Interviewer: The target is tRNA (guanine-N(1)-)-methyltransferase from Synechococcus sp.

Target sequence: MSSFRLDVVSLVPEVFDSLRGLGVIGRAFHAGIAELHTHNPRDYATDRYRKVDDEPYGGGAGMVLKPEPVFAAFEAIPVQPSRRVLLMTPQGKPLQQADLRRWATDYEQLVLLCGHYEGFDERIRSLADEEVSLGDFVLTGGELPAMTIINGTVRLRPGTVGTADSLVEESHSAGLLEHPHYTRPATFREMDVPAVLRSGDHGAIARWRAEQQKERTQLRRPDLWAQWQAEHPGNEG

Starting nanobody: QLQLVESGGGLVQAGGSMRLSCAASRNSPIRWMGWHRQAPGKQRELVAKIYSEFPLYADSVKGRFTISRDNTKNTVYLQMNSLKVEDTAVYYCAAYVRGSRYDYWGQGTQVTVSS

Modelled complex:
Amino acid sequence: MSSFRLDVVSLVPEVFDSLRGLGVIGRAFHAGIAELHTHNPRDYATDRYRKVDDEPYGGGAGMVLKPEPVFAAFEAIPVQPSRRVLLMTPQGKPLQQADLRRWATDYEQLVLLCGHYEGFDERIRSLADEEVSLGDFVLTGGELPAMTIINGTVRLRPGTVGTADSLVEESHSAGLLEHPHYTRPATFREMDVPAVLRSGDHGAIARWRAEQQKERTQLRRPDLWAQWQAEHPGNEG
Amino acid sequence: QLQLVESGGGLVQAGGSMRLSCAASRNSPIRWMGWHRQAPGKQRELVAKIYSEFPLYADSVKGRFTISRDNTKNTVYLQMNSLKVEDTAVYYCAAYVRGSRYDYWGQGTQVTVSS
């Protein structure tokens, strides 16, 4: 299996160092399951003061990230055969689990462009294949969305998590929320583990877990429940 | 459902010129359109794409190829000048629609450059 390469363009590349110590993701980088590379547009600024932003044409408040340092940083990245370029912006499509699965399976390289979240030169958008957000809210920059994507895609690469079965049952894998989990002790502060989970009847456990997924989704996320029902007619809870 | 229809391929001598065009079947909110190519035994590679008025080119074609877009139509053109034998490939039109999860691809058109 080929390595999964992540290239991040960011004015604050040092924040991404924290991913190397982050549990299973850090182990994936150490084991060579994925590679993380950072590129700082400031290293490519050509003027004396190494400016990466400037005042907007037409006036307005704030500063705008210049295209030249970003393009230069981007162009310095080695290109792999199957590359996808993602721009972190509040104008982007809100991130979903299916996006993480697609990116983790269909590409050998992701390039993640980070900058001022709402203050970059429009021409920078021409580098991107897709624009991505975490949701309908504004951040200072694209670094946290990029870290989210790195975490979410790397954990899906073979060898990162213990077994493929744990990925099958997790929330959002089949459009439902995950079943509740219990571990020892059997009773905690007068709260008991459901008897079915202690029964050893693996068929009954599986049926109970499937029922719990439907009930929790229905109660907690009626929007996901409606979507699931549209995709599974006749399977009502 | 967006469909992309390519036209303009064929046989051309080295040093010659050729123009490809690609029309989208619907007025979808297309973010970018462009061209990729796949030579025999090689992986598909980006040739050029255009976002709004801003083109992006692969290094191998800079200065020789020009991508342009008809502002009133969802049609993209690739003008290929100073063609080389190594430009021989199947050329695919591609587009990304805003909010879509998947790219749209044409069926491809063969460009053959003879020496």

Designer: All structures and binding changes here are computational predictions, not observations.

Interviewer: The first mutant is R31L/S52G. In CDR1, binder R31 forms a salt bridge with target E131 and hydrogen bonds to the backbone of target R125 and A128. Binder S52, in CDR2, has no consistent partner. What happens?

Designer: A large predicted loss, with no reliable placement on the target. Leucine cannot make arginine's polar bonds, a likely cause, though glycine may contribute. The starting sequence remains our template, the design each mutant is built on and compared with.

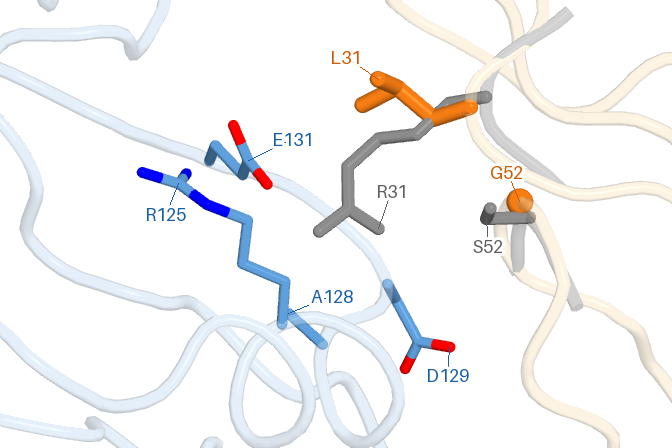
R31L/S52G near target R125, A128, D129 and E131, with old side chains gray, new ones orange and target residues blue. Dashes in these pictures mark polar contacts in a single prediction; the text counts only contacts that most of the models share.

Interviewer: What about F54Y? That CDR2 phenylalanine rests against target R123.

Designer: It is favored by the calculation and joins the template. Tyrosine keeps the contact, and binder L56 now meets target L127. The hydroxyl may suit the polar surroundings on this helix.

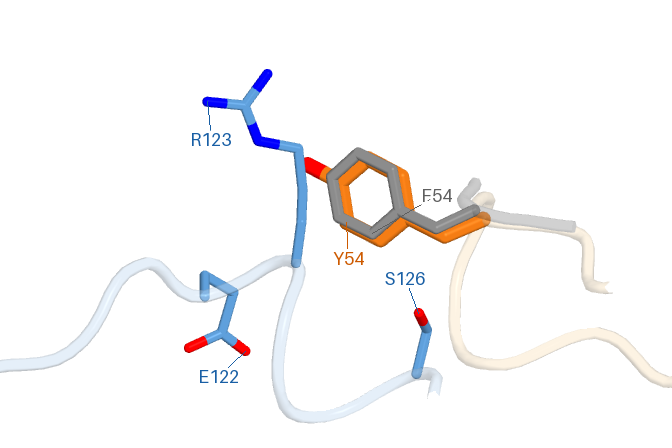
F54Y beside target E122, R123 and S126.

Interviewer: In CDR3, Y96 lies against target E130. How does Y96W fare?

Designer: Predicted binding is much weaker, and no convincing complex emerges. Perhaps the bulkier indole does not fit where tyrosine does.

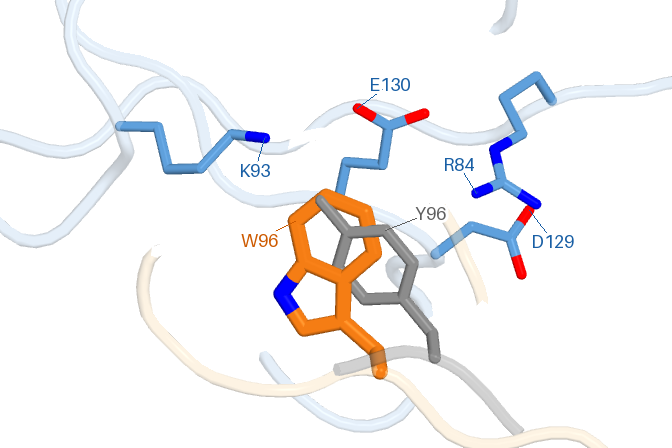
Y96W among target R84, K93, D129 and E130.

Interviewer: And R98Y, in the same loop, where the arginine only grazes target E131?

Designer: A predicted gain, so it is kept. The tyrosine finds no lasting partner, although binder R101 now presses against target D99. The contacts do not clearly explain the gain.

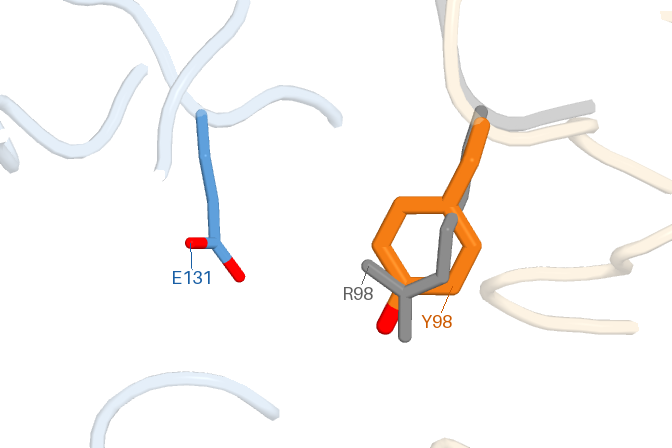
R98Y with target E131.

Interviewer: Next is R31P/R101Y. Binder R31 holds target R125, A128 and E131. In CDR3, R101 pairs with target D99, hydrogen bonds to target Q96 and R102, and touches target A98, though it sits near the positive charges of target K93 and R102.

Designer: The pair is strongly disfavored by the calculation, leaving the binding position uncertain. Two salt bridges are removed, which probably matters, but I cannot apportion the loss.

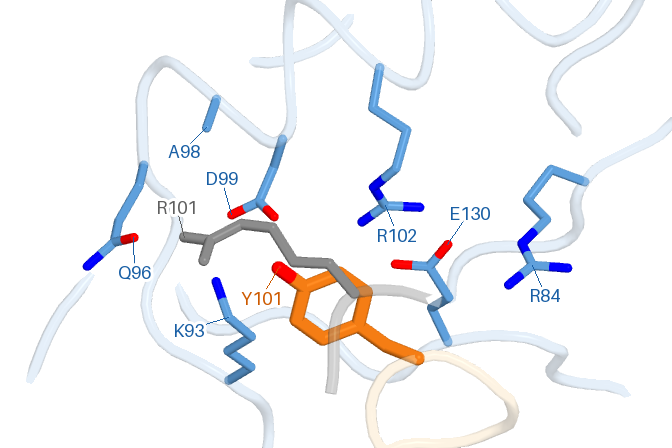
R101Y with target K93, Q96, D99 and R102.

Interviewer: What of Y54A/D103Y? Binder Y54 leans on target R123, and D103, in CDR3, forms a salt bridge with target R84.

Designer: Predicted binding is far weaker, with no dependable arrangement to inspect. Losing either the ring contact or the charge pair could be responsible.

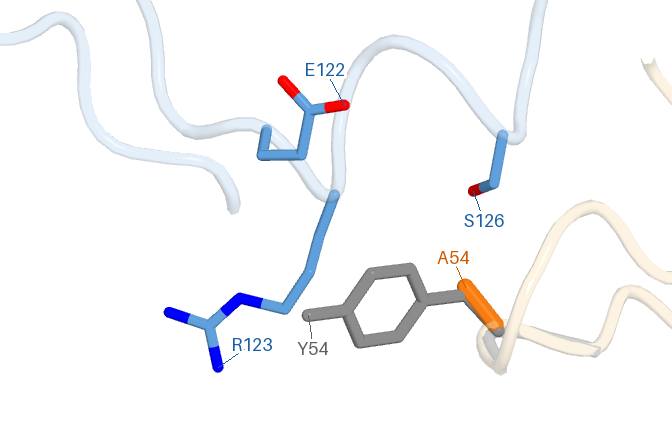
Y54A, laid onto the earlier design's pose, near target E122, R123 and S126.

Interviewer: Y54G/G99A also changes the residue facing target R123, along with a CDR3 glycine that brushes target K93.

Designer: That gives a large predicted loss and no settled complex. Both mutants lacking a ring at binder position 54 fare badly, suggesting that it matters, but neither isolates it.

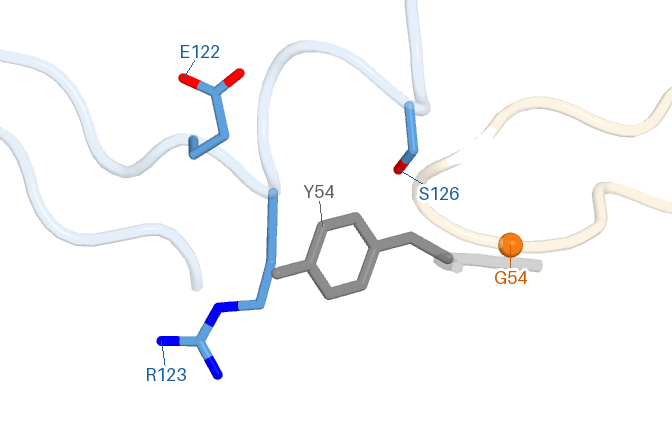
Y54G beside target E122, R123 and S126.

Interviewer: How about R31P/Y96L? The arginine bonds to target R125, A128 and E131, and the tyrosine contacts target E130.

Designer: It is heavily disfavored by the calculation, and the nanobody cannot be placed with confidence. Both changes plausibly disturb its hold on the same target strand, and proline might also distort CDR1.

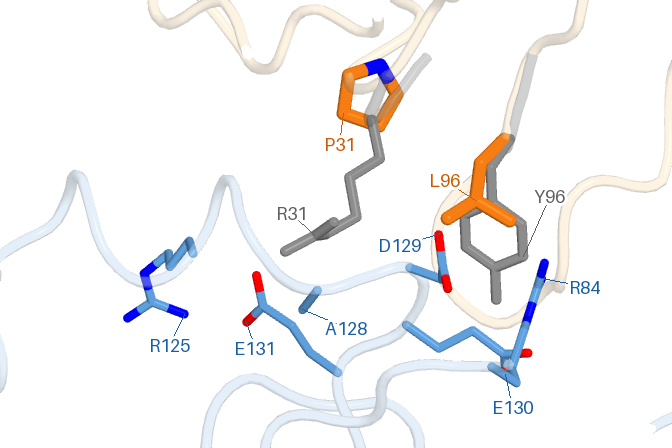
R31P/Y96L, laid onto the earlier design's pose, with target R125, A128, E130 and E131.

Interviewer: And R31L alone, at that same contact with target R125, A128 and E131?

Designer: A large predicted loss, again without a credible complex. On this template, replacing the arginine is enough. Leucine offers a greasy surface where a carboxylate and backbone carbonyls presumably need hydrogen bond donors.

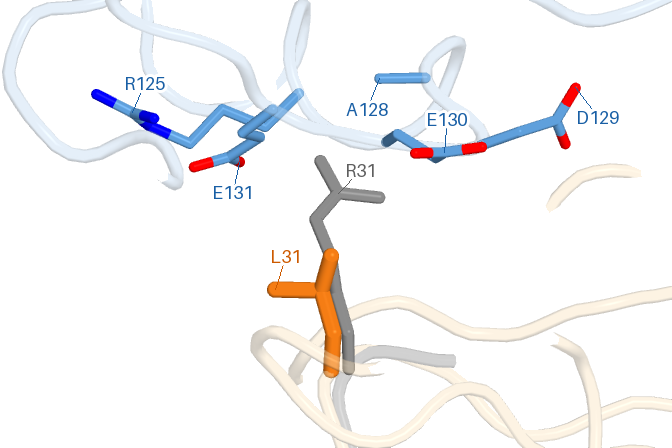
R31L facing target R125, A128 and E131.

Interviewer: R31N/Y54F puts asparagine at that site and returns phenylalanine to the position against target R123. What follows?

Designer: Predicted binding is weaker, so the template stands. Binder N31 only skims target E131, while binder F54 keeps its contact. Binder W32 loses its packing against target D129, and binder R101 trades packing on target A98 and R102 for contacts with target K93 and P94. Polar asparagine may be tolerated better than leucine, yet it lacks arginine's reach and charge. Undoing F54Y could also contribute.

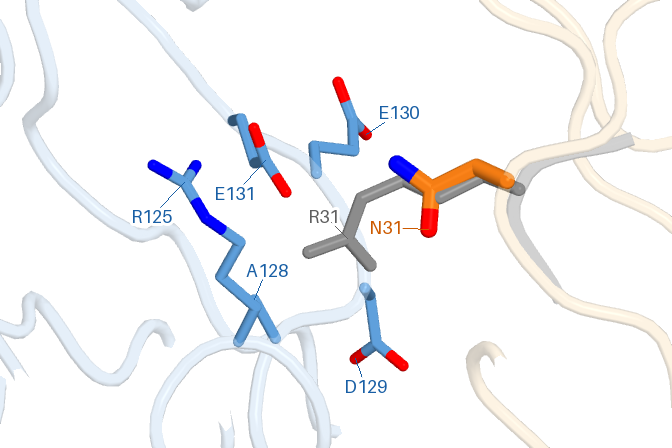
R31N facing target R125, A128 and E131.

Interviewer: In CDR2, K49 forms a salt bridge with target D129 and a hydrogen bond to the backbone of target A128. What does K49A do?

Designer: Predicted binding is much weaker, and no trustworthy binding position remains. Alanine can make neither bond, so the lysine appears to be another anchor on this acidic stretch.

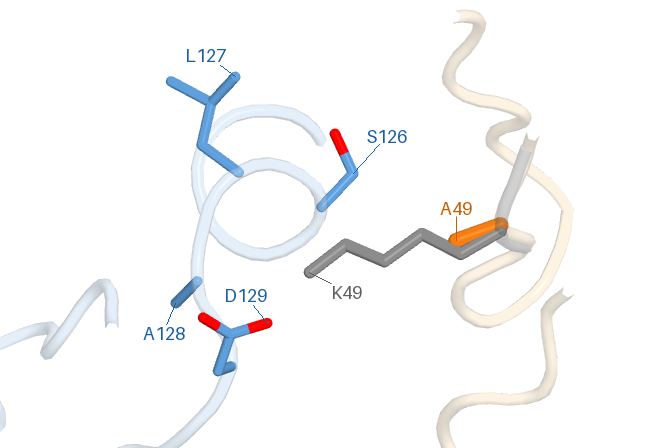
K49A, laid onto the earlier design's pose, near target A128 and D129.

Interviewer: Now L56Y/G99D. Binder L56, in CDR2, lightly touches target S126 and L127, and binder G99 is just within reach of target K93.

Designer: The pair is favored by the calculation, and both enter the template. Binder Y56 lies against target F74 and L127. The new aspartate hardly contacts target K93, but binder Y96 and the backbones of binder V97 and Y98 now hydrogen bond to that lysine. Binder R101 loses its close approach to the lysine's like charge, along with some packing. Better hydrophobic contact, a friendlier loop charge, or both could explain the gain.

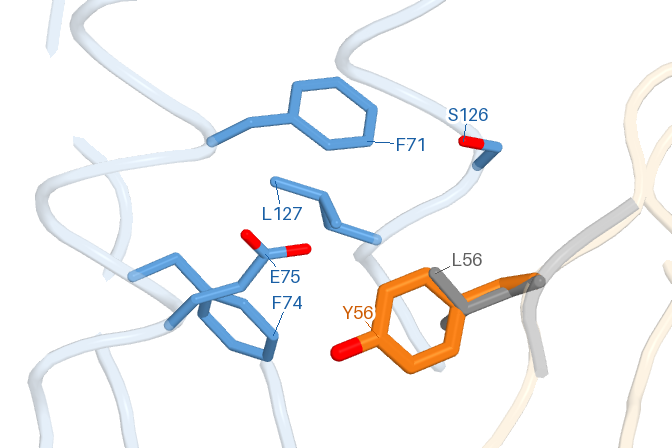
L56Y with target F71, F74, S126 and L127.

Interviewer: What about S28V/V97P? In CDR1, S28 has no regular target contact. In CDR3, V97 bonds through its backbone to target K93.

Designer: Predicted binding is stronger, making this the template. Binder V28 still has no steady partner, and binder P97 only brushes target K93, which also loses its bond to binder Y96. Meanwhile, binder Y56 reaches target F71. Proline may stiffen the loop helpfully, but the contacts do not establish which change helps.

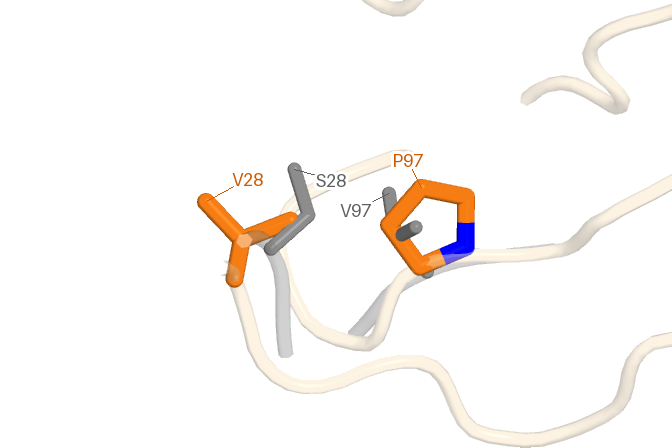
The binder changes V97P and S28V, with no target residue close enough to be drawn.

Interviewer: And W32Y? This CDR1 tryptophan rests on target D129 and hydrogen bonds to its backbone.

Designer: A predicted loss, so tryptophan stays. Tyrosine still touches target D129 but bonds to target R84 instead. Binder R31 gains a bond to the backbone of target D129, and binder R101 gains one to target Q96. These apparently do not compensate for the indole's size and bonding geometry.

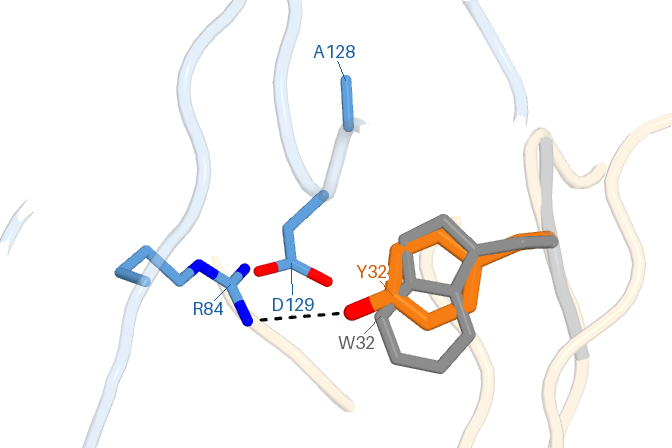
W32Y beside target R84, A128 and D129.

Interviewer: Which design comes out best overall?

Designer: The template carrying S28V/F54Y/L56Y/V97P/R98Y/G99D. Its predicted binding is far stronger than the starting nanobody's, and its interface is modelled with confidence.

Final sequence: QLQLVESGGGLVQAGGSMRLSCAASRNVPIRWMGWHRQAPGKQRELVAKIYSEYPYYADSVKGRFTISRDNTKNTVYLQMNSLKVEDTAVYYCAAYPYDSRYDYWGQGTQVTVSS

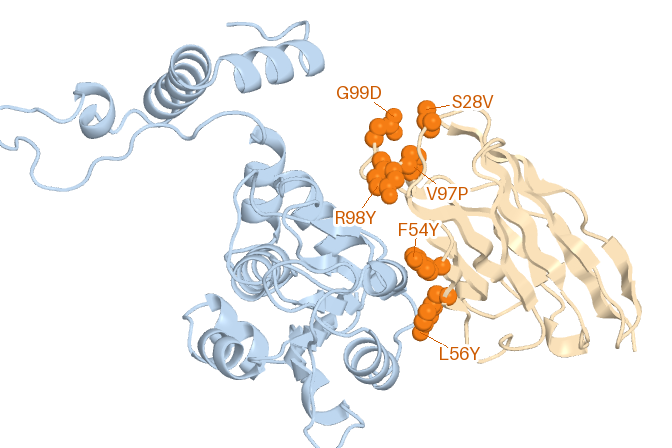
The whole final complex, with the target pale blue, the binder pale orange and side chains that differ from the start as orange spheres.

Interviewer: So what does this target want from a binder?

Designer: The predictions favor long, positive hydrogen bond donors at binder R31 and K49, facing target E131, D129 and the nearby backbone. Around them, single changes favor tryptophan over tyrosine at binder position 32, tyrosine over phenylalanine at 54, tyrosine over tryptophan at 96 and, for unclear reasons, tyrosine over arginine at 98.

Paired changes give less certain support for binder Y56 against target F71, F74 and L127, for binder V28, P97 and D99, and for keeping the salt bridges from binder R101 and D103 to target D99 and R84. The predictions argue against neutralizing the two positive anchors, enlarging the ring at binder position 96 and, more tentatively, removing the ring at 54.